The target is a winged helix-turn-helix transcriptional regulator from Anaerolineae.

Target sequence: MTISCVEFCRALADDTRQRILQLLMDVDELSVSQIVAAFDVSQPTISHHLALLRQLDLVTSRKDGKQVYYALNRERVVACCGRLIARFDPSASRLPPEGDLLGEDTQRSHRQRRRAPDVRRNRPARERG

Starting minibinder sequence: DDDIEILIAFKSAARILYNFIIPLAKKNDKESKKKAKKYLRFYLRLLKLIRKRIKKFEKKEKN

Predicted complex (target, then binder):
């Protein structure tokens, strides 16, 4: 699912959502109770912001008994940052979409060092463009 | 208005990437180094965009 640059900017521009994301950057995850405790606003307001972030896939959630835990979706945030850069920096318009970033990362789990001769793998006929 | 909202988004994205880089940079495995380099590239691009927008505001203030 692809989020627009406008949606990403709006998600990052809200003061409460910025603080939620900042809290999640420092740890692996936080419960809803822990997140609410860091703010002066109501729990329904925090839950609304978390639902928006979850809907945009900028955070993930899991249930563990009676608590819901949230974590920053780091891969998604990085991909959205790349699209934001491509939107506003003409020299960066060639930055790969999230698909290219995902493909490169999954290739590195092998211990064999056979990749060195294929520096130009992006050049084969499949680019055509 | 739009310039300020965009600048806020750039700064927030840059802060997020910086925090992703720090723990990766402390690790010695190849995967972490590759991720750190990718995130650093994005971070540096965002810093350039931030600087350009700040210069626009400085020009407006000095006119």
């Amino acid at each position: 699912m692809t989020i627009s640059c406008v949606e990403f900017c709006r998600a990052l521009a809200d003061d409460t959502r910025q603080r939620i994301l900042q809290l999640l950057m420092d740890v692996d995850e936080l419960s809803v109770s822990q997140i609410v405790a860091a703010f002066d606003v109501s729990q329904p307001t925090i839950s609304h912001h978390l639902a928006l972030l979850r809907q945009l896939d900028l955070v993930t959630s899991r249930k563990d008994g009676k608590q819901v835990y949230y974590a920053l979706n780091r891969e998604r945030v990085v991909a959205c940052c790349g699209r934001l850069i491509a939107r506003f920096d003409p020299s960066a318009s060639r930055l790969p979409p999230e698909g290219d970033l995902l493909g490169e990362d999954t290739q590195r789990s092998h211990r064999q060092r056979r990749r060195a001769p294929d520096v130009r793998r992006n050049r084969p006929a499949r680019e055509r463009g | 208005d739009d310039d300020i909202e965009i600048l806020i988004a750039f700064k927030s994205a840059a802060r997020i990437l910086y925090n992703f880089i720090i723990p990766l940079a402390k690790k010695n495995d190849k995967e972490s180094k590759k991720k750190a380099k990718k995130y650093l590239r994005f971070y540096l691009r965002l810093l350039k965009l931030i600087r350009k927008r700040i210069k626009k505001f400085e020009k407006k203030e000095k006119n």

Every structure and every effect on binding described here is computed, not measured.

## Candidate 1

Which way does affinity move with phenylalanine in place of the starting binder's Leu46?

Prediction: Sharply downward. Leu46, on helix 2, rests against the target's Ile85, whereas the candidate has no reliable bound position. The larger ring may fit poorly among its present neighbours. The starting design remains our baseline.

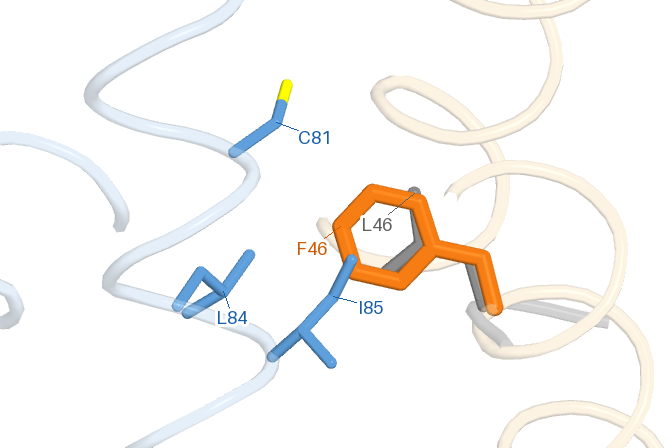
Phenylalanine (orange) in place of Leu46 (gray), overlaid on the earlier pose, with target residues Cys81, Leu84 and Ile85 (blue). Here and below, any dashes link polar atoms that lie close in one sampled model; some don't hold up in repeat predictions, and the text doesn't count them.

## Candidate 2

Would you say lysine in place of Phe20 and aspartate in place of Glu31 push affinity up or down?

Prediction: Far down. Phe20, on helix 1, nestles among the target's Met25, Leu72, Arg74, Val77 and Val78, while Glu31 makes no lasting contact. The candidate cannot be placed with confidence, plausibly because a positive charge suits neither that greasy pocket nor its arginine.

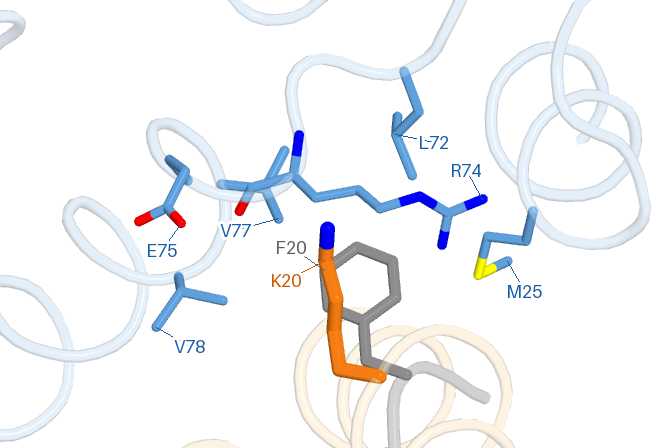
Lysine in place of Phe20, overlaid on the earlier pose near target Met25, Leu72, Arg74, Val77 and Val78.

## Candidate 3

Do valine in place of Ala13, arginine in place of Leu46 and histidine in place of Leu49 strengthen the binder's hold?

Prediction: No, it weakens greatly. In the baseline, Ala13 grazes the target, Leu46 meets target Ile85, and Leu49 meets target Phe88 and Asp89. No convincing complex emerges afterward. Polar replacements probably suit this largely hydrophobic surface poorly, though none is tested alone.

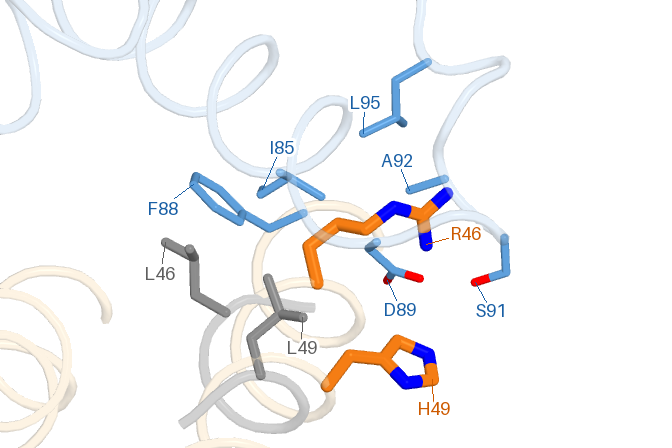
Arginine and histidine in place of Leu46 and Leu49, overlaid on the earlier pose near target Ile85, Phe88 and Asp89.

## Candidate 4

Gain, loss or no change from glycine in place of Ala9?

Prediction: Gain. Alanine presses on the target's Cys9, whereas glycine only brushes it and Leu12. Removing the methyl group may let helix 1 settle differently: binder Phe10 now reaches Cys9, and Asp2 forms a salt bridge with target Arg10, although Ile6 leaves target Phe88. This becomes the baseline.

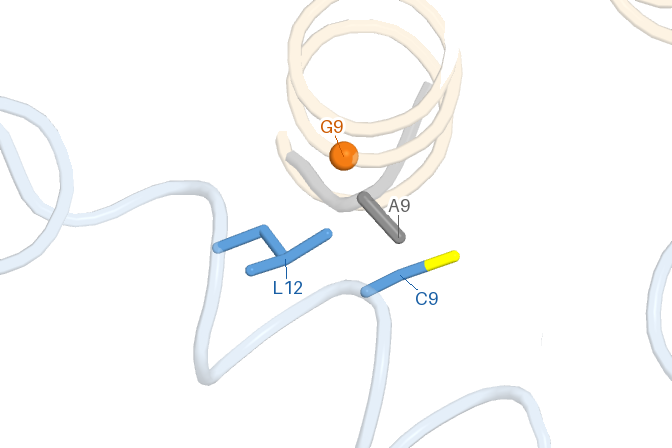
Glycine in place of Ala9, beside target Cys9 and Leu12.

## Candidate 5

Where does affinity go with valine in place of Ile6 and tryptophan in place of Phe42?

Prediction: Steeply downward. Position 6 still skims the target's Cys9, and position 42 still lies on its Val78, Gly82 and Ile85. The contacts do not explain the drop.

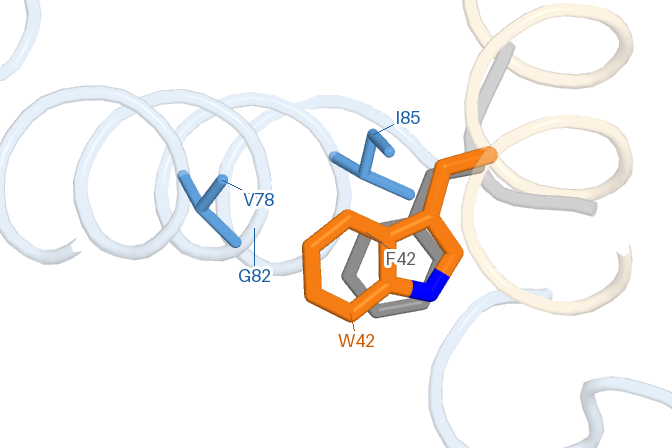
Tryptophan in place of Phe42 near target Val78, Gly82 and Ile85, with the old binder overlaid on the new pose.

## Candidate 6

What do you think: does affinity rise or fall with tyrosine in place of Phe20 and phenylalanine in place of Lys38?

Prediction: It falls a long way. Phe20 fills its pocket in the baseline, and Lys38 just reaches target Val78, but the candidate finds no dependable pose. Burying a hydroxyl in that pocket could be costly, though either replacement may be responsible.

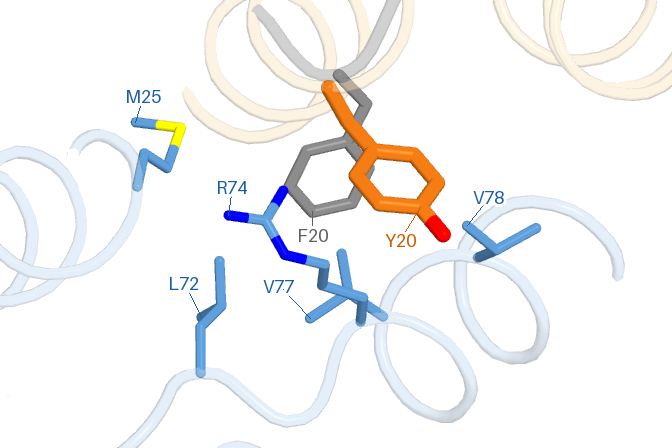
Tyrosine in place of Phe20, overlaid on the earlier pose near target Met25, Leu72, Arg74, Val77 and Val78.

## Candidate 7

Do valine in place of Ile4 and tyrosine in place of Phe42 tighten the binder's grip?

Prediction: Yes, binding strengthens. Tyrosine keeps the ring's contacts with the target's Val78, Gly82 and Ile85 and adds Cys81. Position 4 has no steady partner either way, so tyrosine is the likelier contributor, without being isolated. Both replacements enter the baseline.

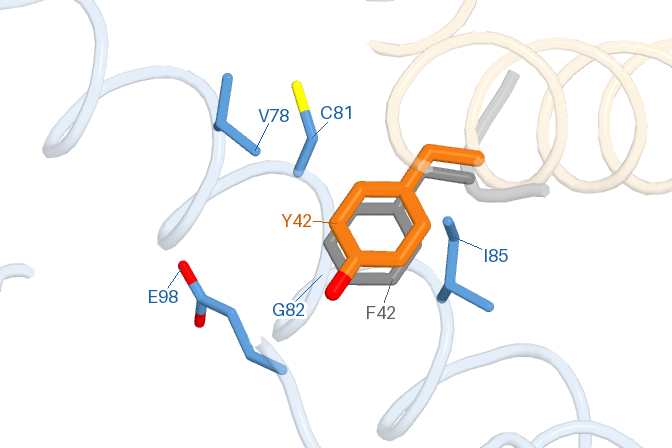
Tyrosine in place of Phe42, against target Val78, Cys81, Gly82 and Ile85.

## Candidate 8

Gain, loss or no change from aspartate in place of Glu5 and valine in place of Ala13?

Prediction: A large loss. Aspartate preserves the salt bridge to target Arg10. Alanine lightly touches the target's Phe8, Leu12, Cys81 and Leu84, while valine bears on Phe8 and Cys81. That closer contact may amount to crowding, and both new residues generally favor helices less than the old ones.

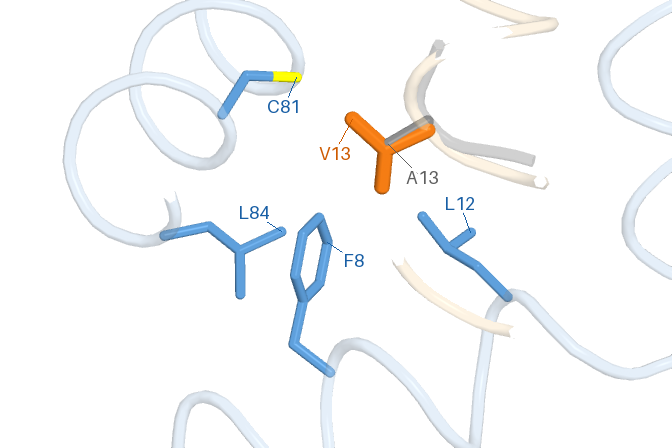
Valine in place of binder Ala13, among target Phe8, Leu12, Cys81 and Leu84.

## Candidate 9

Which direction does affinity take with leucines in place of Ile8 and Arg45, and phenylalanine in place of Leu46?

Prediction: Upward. Leu8 keeps the contact with the target's Ala13. Position 45 gives up a salt bridge to target Asp89 and a hydrogen bond to Ser91, but stays on Ile85 and adds Ala92. Binder Lys48 now pairs with Asp89, which Leu49 no longer covers. Phe46 adds target Leu84 to its contacts with Cys81 and Ile85.

All three replacements join the baseline. Phenylalanine at 46 fares badly on its own in the starting design, so its effect appears to depend on the surrounding sequence.

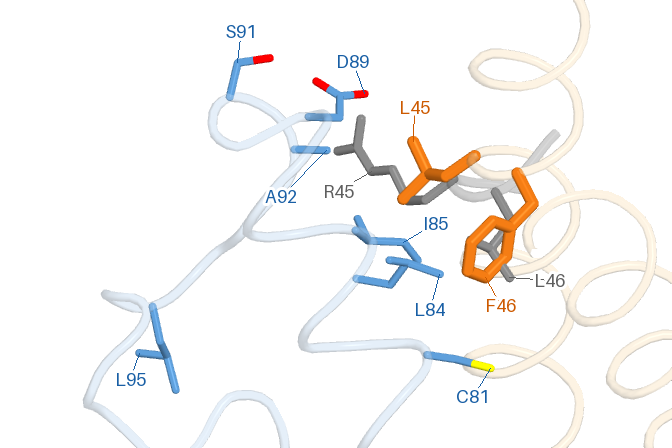
Leucine and phenylalanine in place of Arg45 and Leu46, near target Cys81, Leu84, Ile85, Asp89 and Ala92.

## Candidate 10

In your view, do glutamate in place of Ile22 and valine in place of Pro23 send affinity up or down?

Prediction: Down. Neither position engages the target steadily, before or after, yet binder Ser12 loses its packing against target Gln18. An indirect effect on the shape of helix 1 is possible.

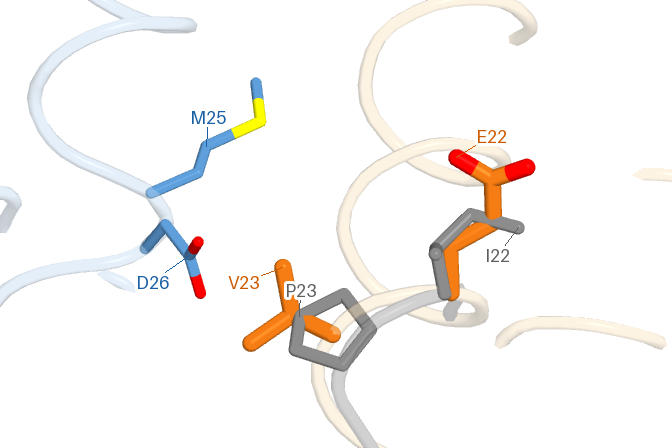
Glutamate and valine in place of Ile22 and Pro23 near target Met25 and Asp26, with the old binder overlaid.

## Candidate 11

Does the binder hold more firmly with isoleucine in place of Leu8, phenylalanine in place of Tyr42 and methionine in place of Phe46?

Prediction: No, far less firmly. Position 8 keeps its partner, but positions 42 and 46 both lose the target's Cys81. New contacts, including Phe42 with target Leu95, evidently fail to compensate. Covering Cys81 may matter more than adding contacts elsewhere.

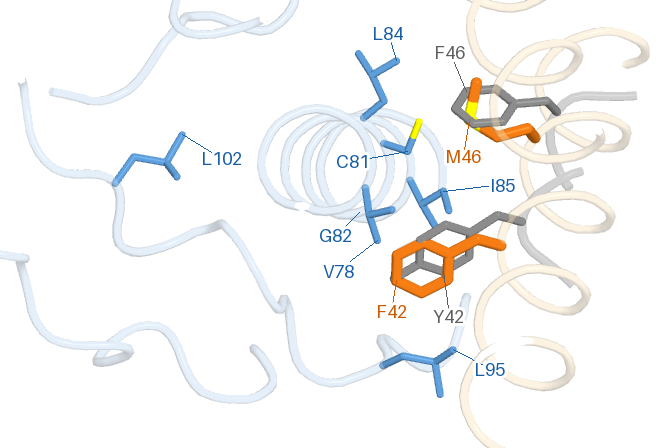
Phenylalanine and methionine in place of Tyr42 and Phe46, near target Cys81, Leu84, Ile85 and Leu95.

## Candidate 12

Gain, loss or no change from tyrosine in place of Ile6 and tryptophan in place of Tyr39?

Prediction: A heavy loss. In the current baseline, Ile6 sits against the target's Phe88 and Tyr39 against its Val78. With both enlarged, the binder's placement becomes uncertain, perhaps because one or both sites lack room.

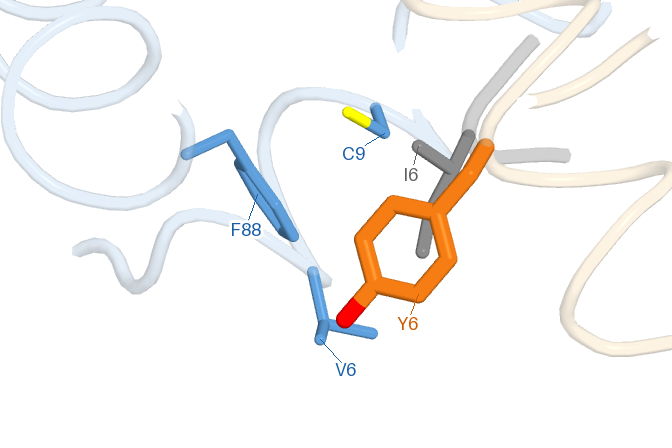
Tyrosine in place of Ile6, near target Val6, Cys9 and Phe88.

## Candidate 13

Which way does affinity shift with threonine in place of Ile16 and leucine in place of Phe20?

Prediction: Downward. Threonine stays on the target's Met25 but trades packing on Leu12 for a hydrogen bond to Gln18. Leu20 retains target Met25 and Arg74 while losing Leu72, Val77 and Val78, which suggests an underfilled pocket. Binder Leu8 and Arg15 also lose contacts.

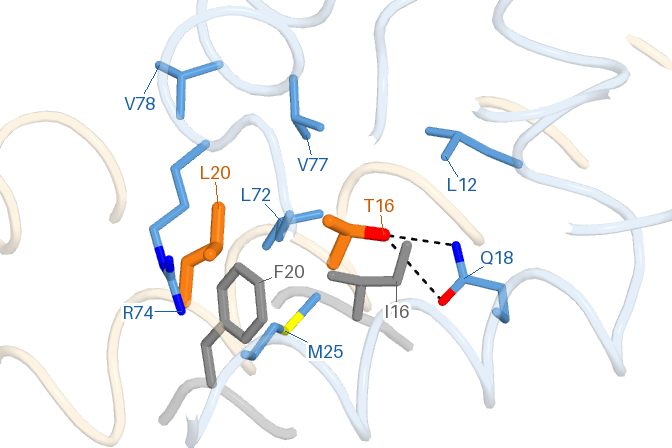
Threonine and leucine in place of Ile16 and Phe20, near target Leu12, Gln18, Met25, Leu72 and Arg74.

## Candidate 14

Would you expect higher or lower affinity from leucine in place of Ile6, histidine in place of Leu17 and alanine in place of Tyr42?

Prediction: Much lower. Beforehand, Ile6 touches the target's Phe88, and Leu17 and Tyr42 both cover its Cys81. Afterward, no trustworthy pose appears. Removing a ring while adding polarity plausibly undermines the hydrophobic core of the interface.

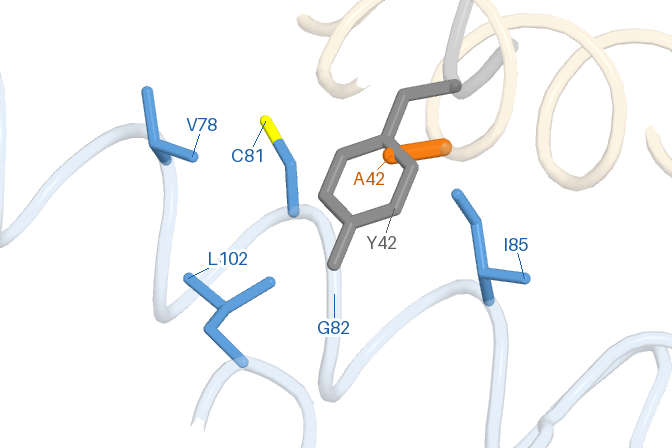
Alanine in place of Tyr42, overlaid on the earlier pose near target Val78, Cys81, Gly82 and Ile85.

## Candidate 15

Does valine in place of Pro23, by itself, strengthen binding?

Prediction: No, binding weakens. Proline has no steady target partner, and valine merely brushes the target's Met25 and Asp26. The contacts offer little explanation, so proline may matter through the backbone shape it imposes.

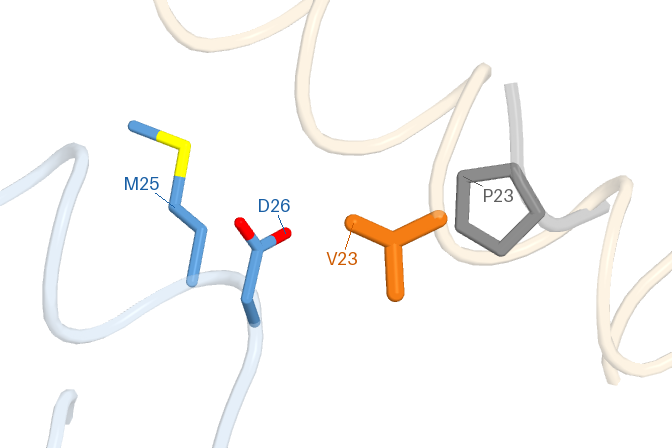
Valine in place of Pro23, beside target Met25 and Asp26.

## Candidate 16

Gain, loss or no change from glutamate in place of Asp2?

Prediction: Essentially no change. The salt bridge to the target's Arg10 gives way to glancing contact with its Val6 and Arg10, while binder Ser12 gains a hydrogen bond to target Gln18. These may offset each other, or the bridge may contribute little. The baseline keeps Asp2.

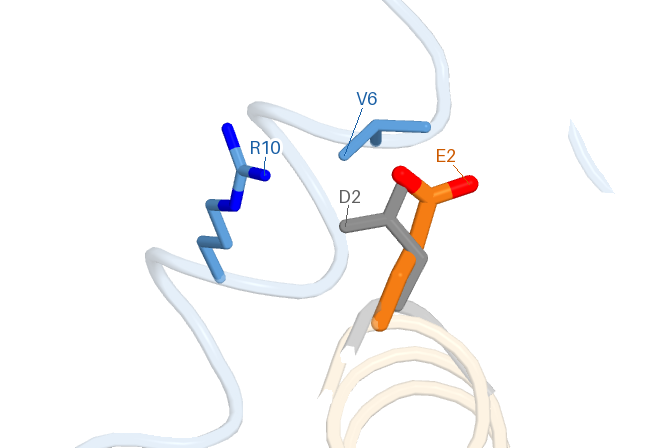
Glutamate in place of Asp2 near target Val6 and Arg10, with the old binder overlaid.

## Candidate 17

In which direction does tyrosine in place of Phe10 move affinity?

Prediction: Strongly downward. The ring keeps the target's Cys9 and Leu84 but loses Phe88. Binder Ile6 also leaves Phe88, and Lys48 loses its salt bridge to target Asp89. The only addition is a hydroxyl, which presumably fits badly in this nonpolar patch.

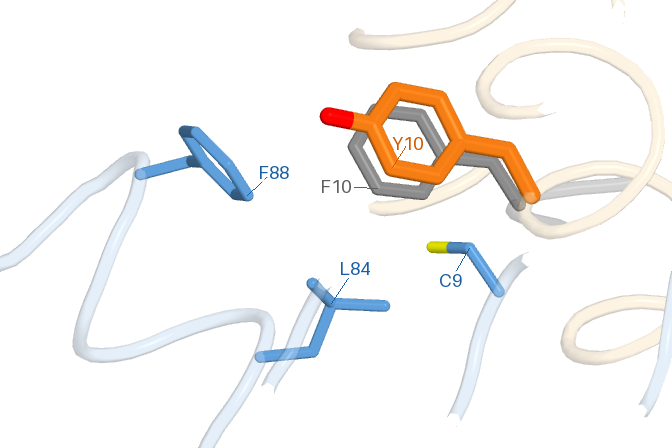
Tyrosine in place of Phe10, near target Cys9, Leu84 and Phe88.

## Candidate 18

What is your call on threonine in place of Ile16 and lysine in place of Tyr43: affinity up or down?

Prediction: Down. Threonine again hydrogen bonds to the target's Gln18, now giving up both Leu12 and Met25, and binder Asp2, Leu8 and Ser12 lose contacts too. Position 43 has no steady target contact in either form. Both candidates with Thr16 decline, hinting that hydrophobic packing is worth more here, though neither tests it alone.

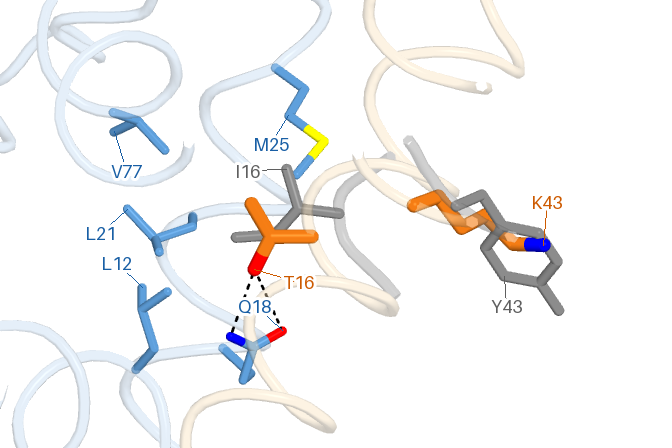
Threonine and lysine in place of Ile16 and Tyr43, with target Leu12, Gln18, Leu21, Met25 and Val77.

## What this target wants

The best design is candidate 9, predicted to bind far better than the start. It carries Val4, Leu8, Gly9, Tyr42, Leu45 and Phe46, and its interface is modelled with confidence.

Final sequence: DDDVEILLGFKSAARILYNFIIPLAKKNDKESKKKAKKYLRYYLLFLKLIRKRIKKFEKKEKN

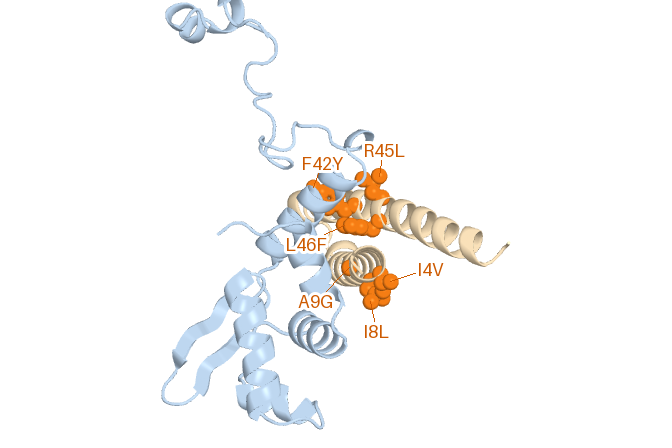
The final complex, with the target pale blue, the binder pale orange and side chains that differ from the start as orange spheres.

The predictions favor a hydrophobic face spread over two helices. On helix 1, they favor phenylalanine at 10, against the target's Cys9, Leu84 and Phe88, and at 20, in the pocket formed by its Met25, Leu72, Arg74, Val77 and Val78. Aliphatic side chains at 6, 16 and 17 support these rings, while small ones are preferred at 9 and, less certainly, at 13.

On helix 2, the favored combination is Tyr42, Leu45 and Phe46, covering the target around Cys81 and Ile85, flanked by Tyr39 and Leu49. Charges appear best kept at the rim, with acidic residues at 2 and 5 near target Arg10 and Lys48 facing target Asp89.

The predictions argue directly against tyrosine at 10 and valine in place of Pro23. More tentatively, since these come with other replacements, they discourage polar side chains in the hydrophobic core, a smaller or more polar residue at 20, valine at 13, tyrosine at 6, alanine at 42 and tryptophan at 39 or 42. As position 46 shows, a replacement disfavored in one sequence can still belong to a favored combination in another.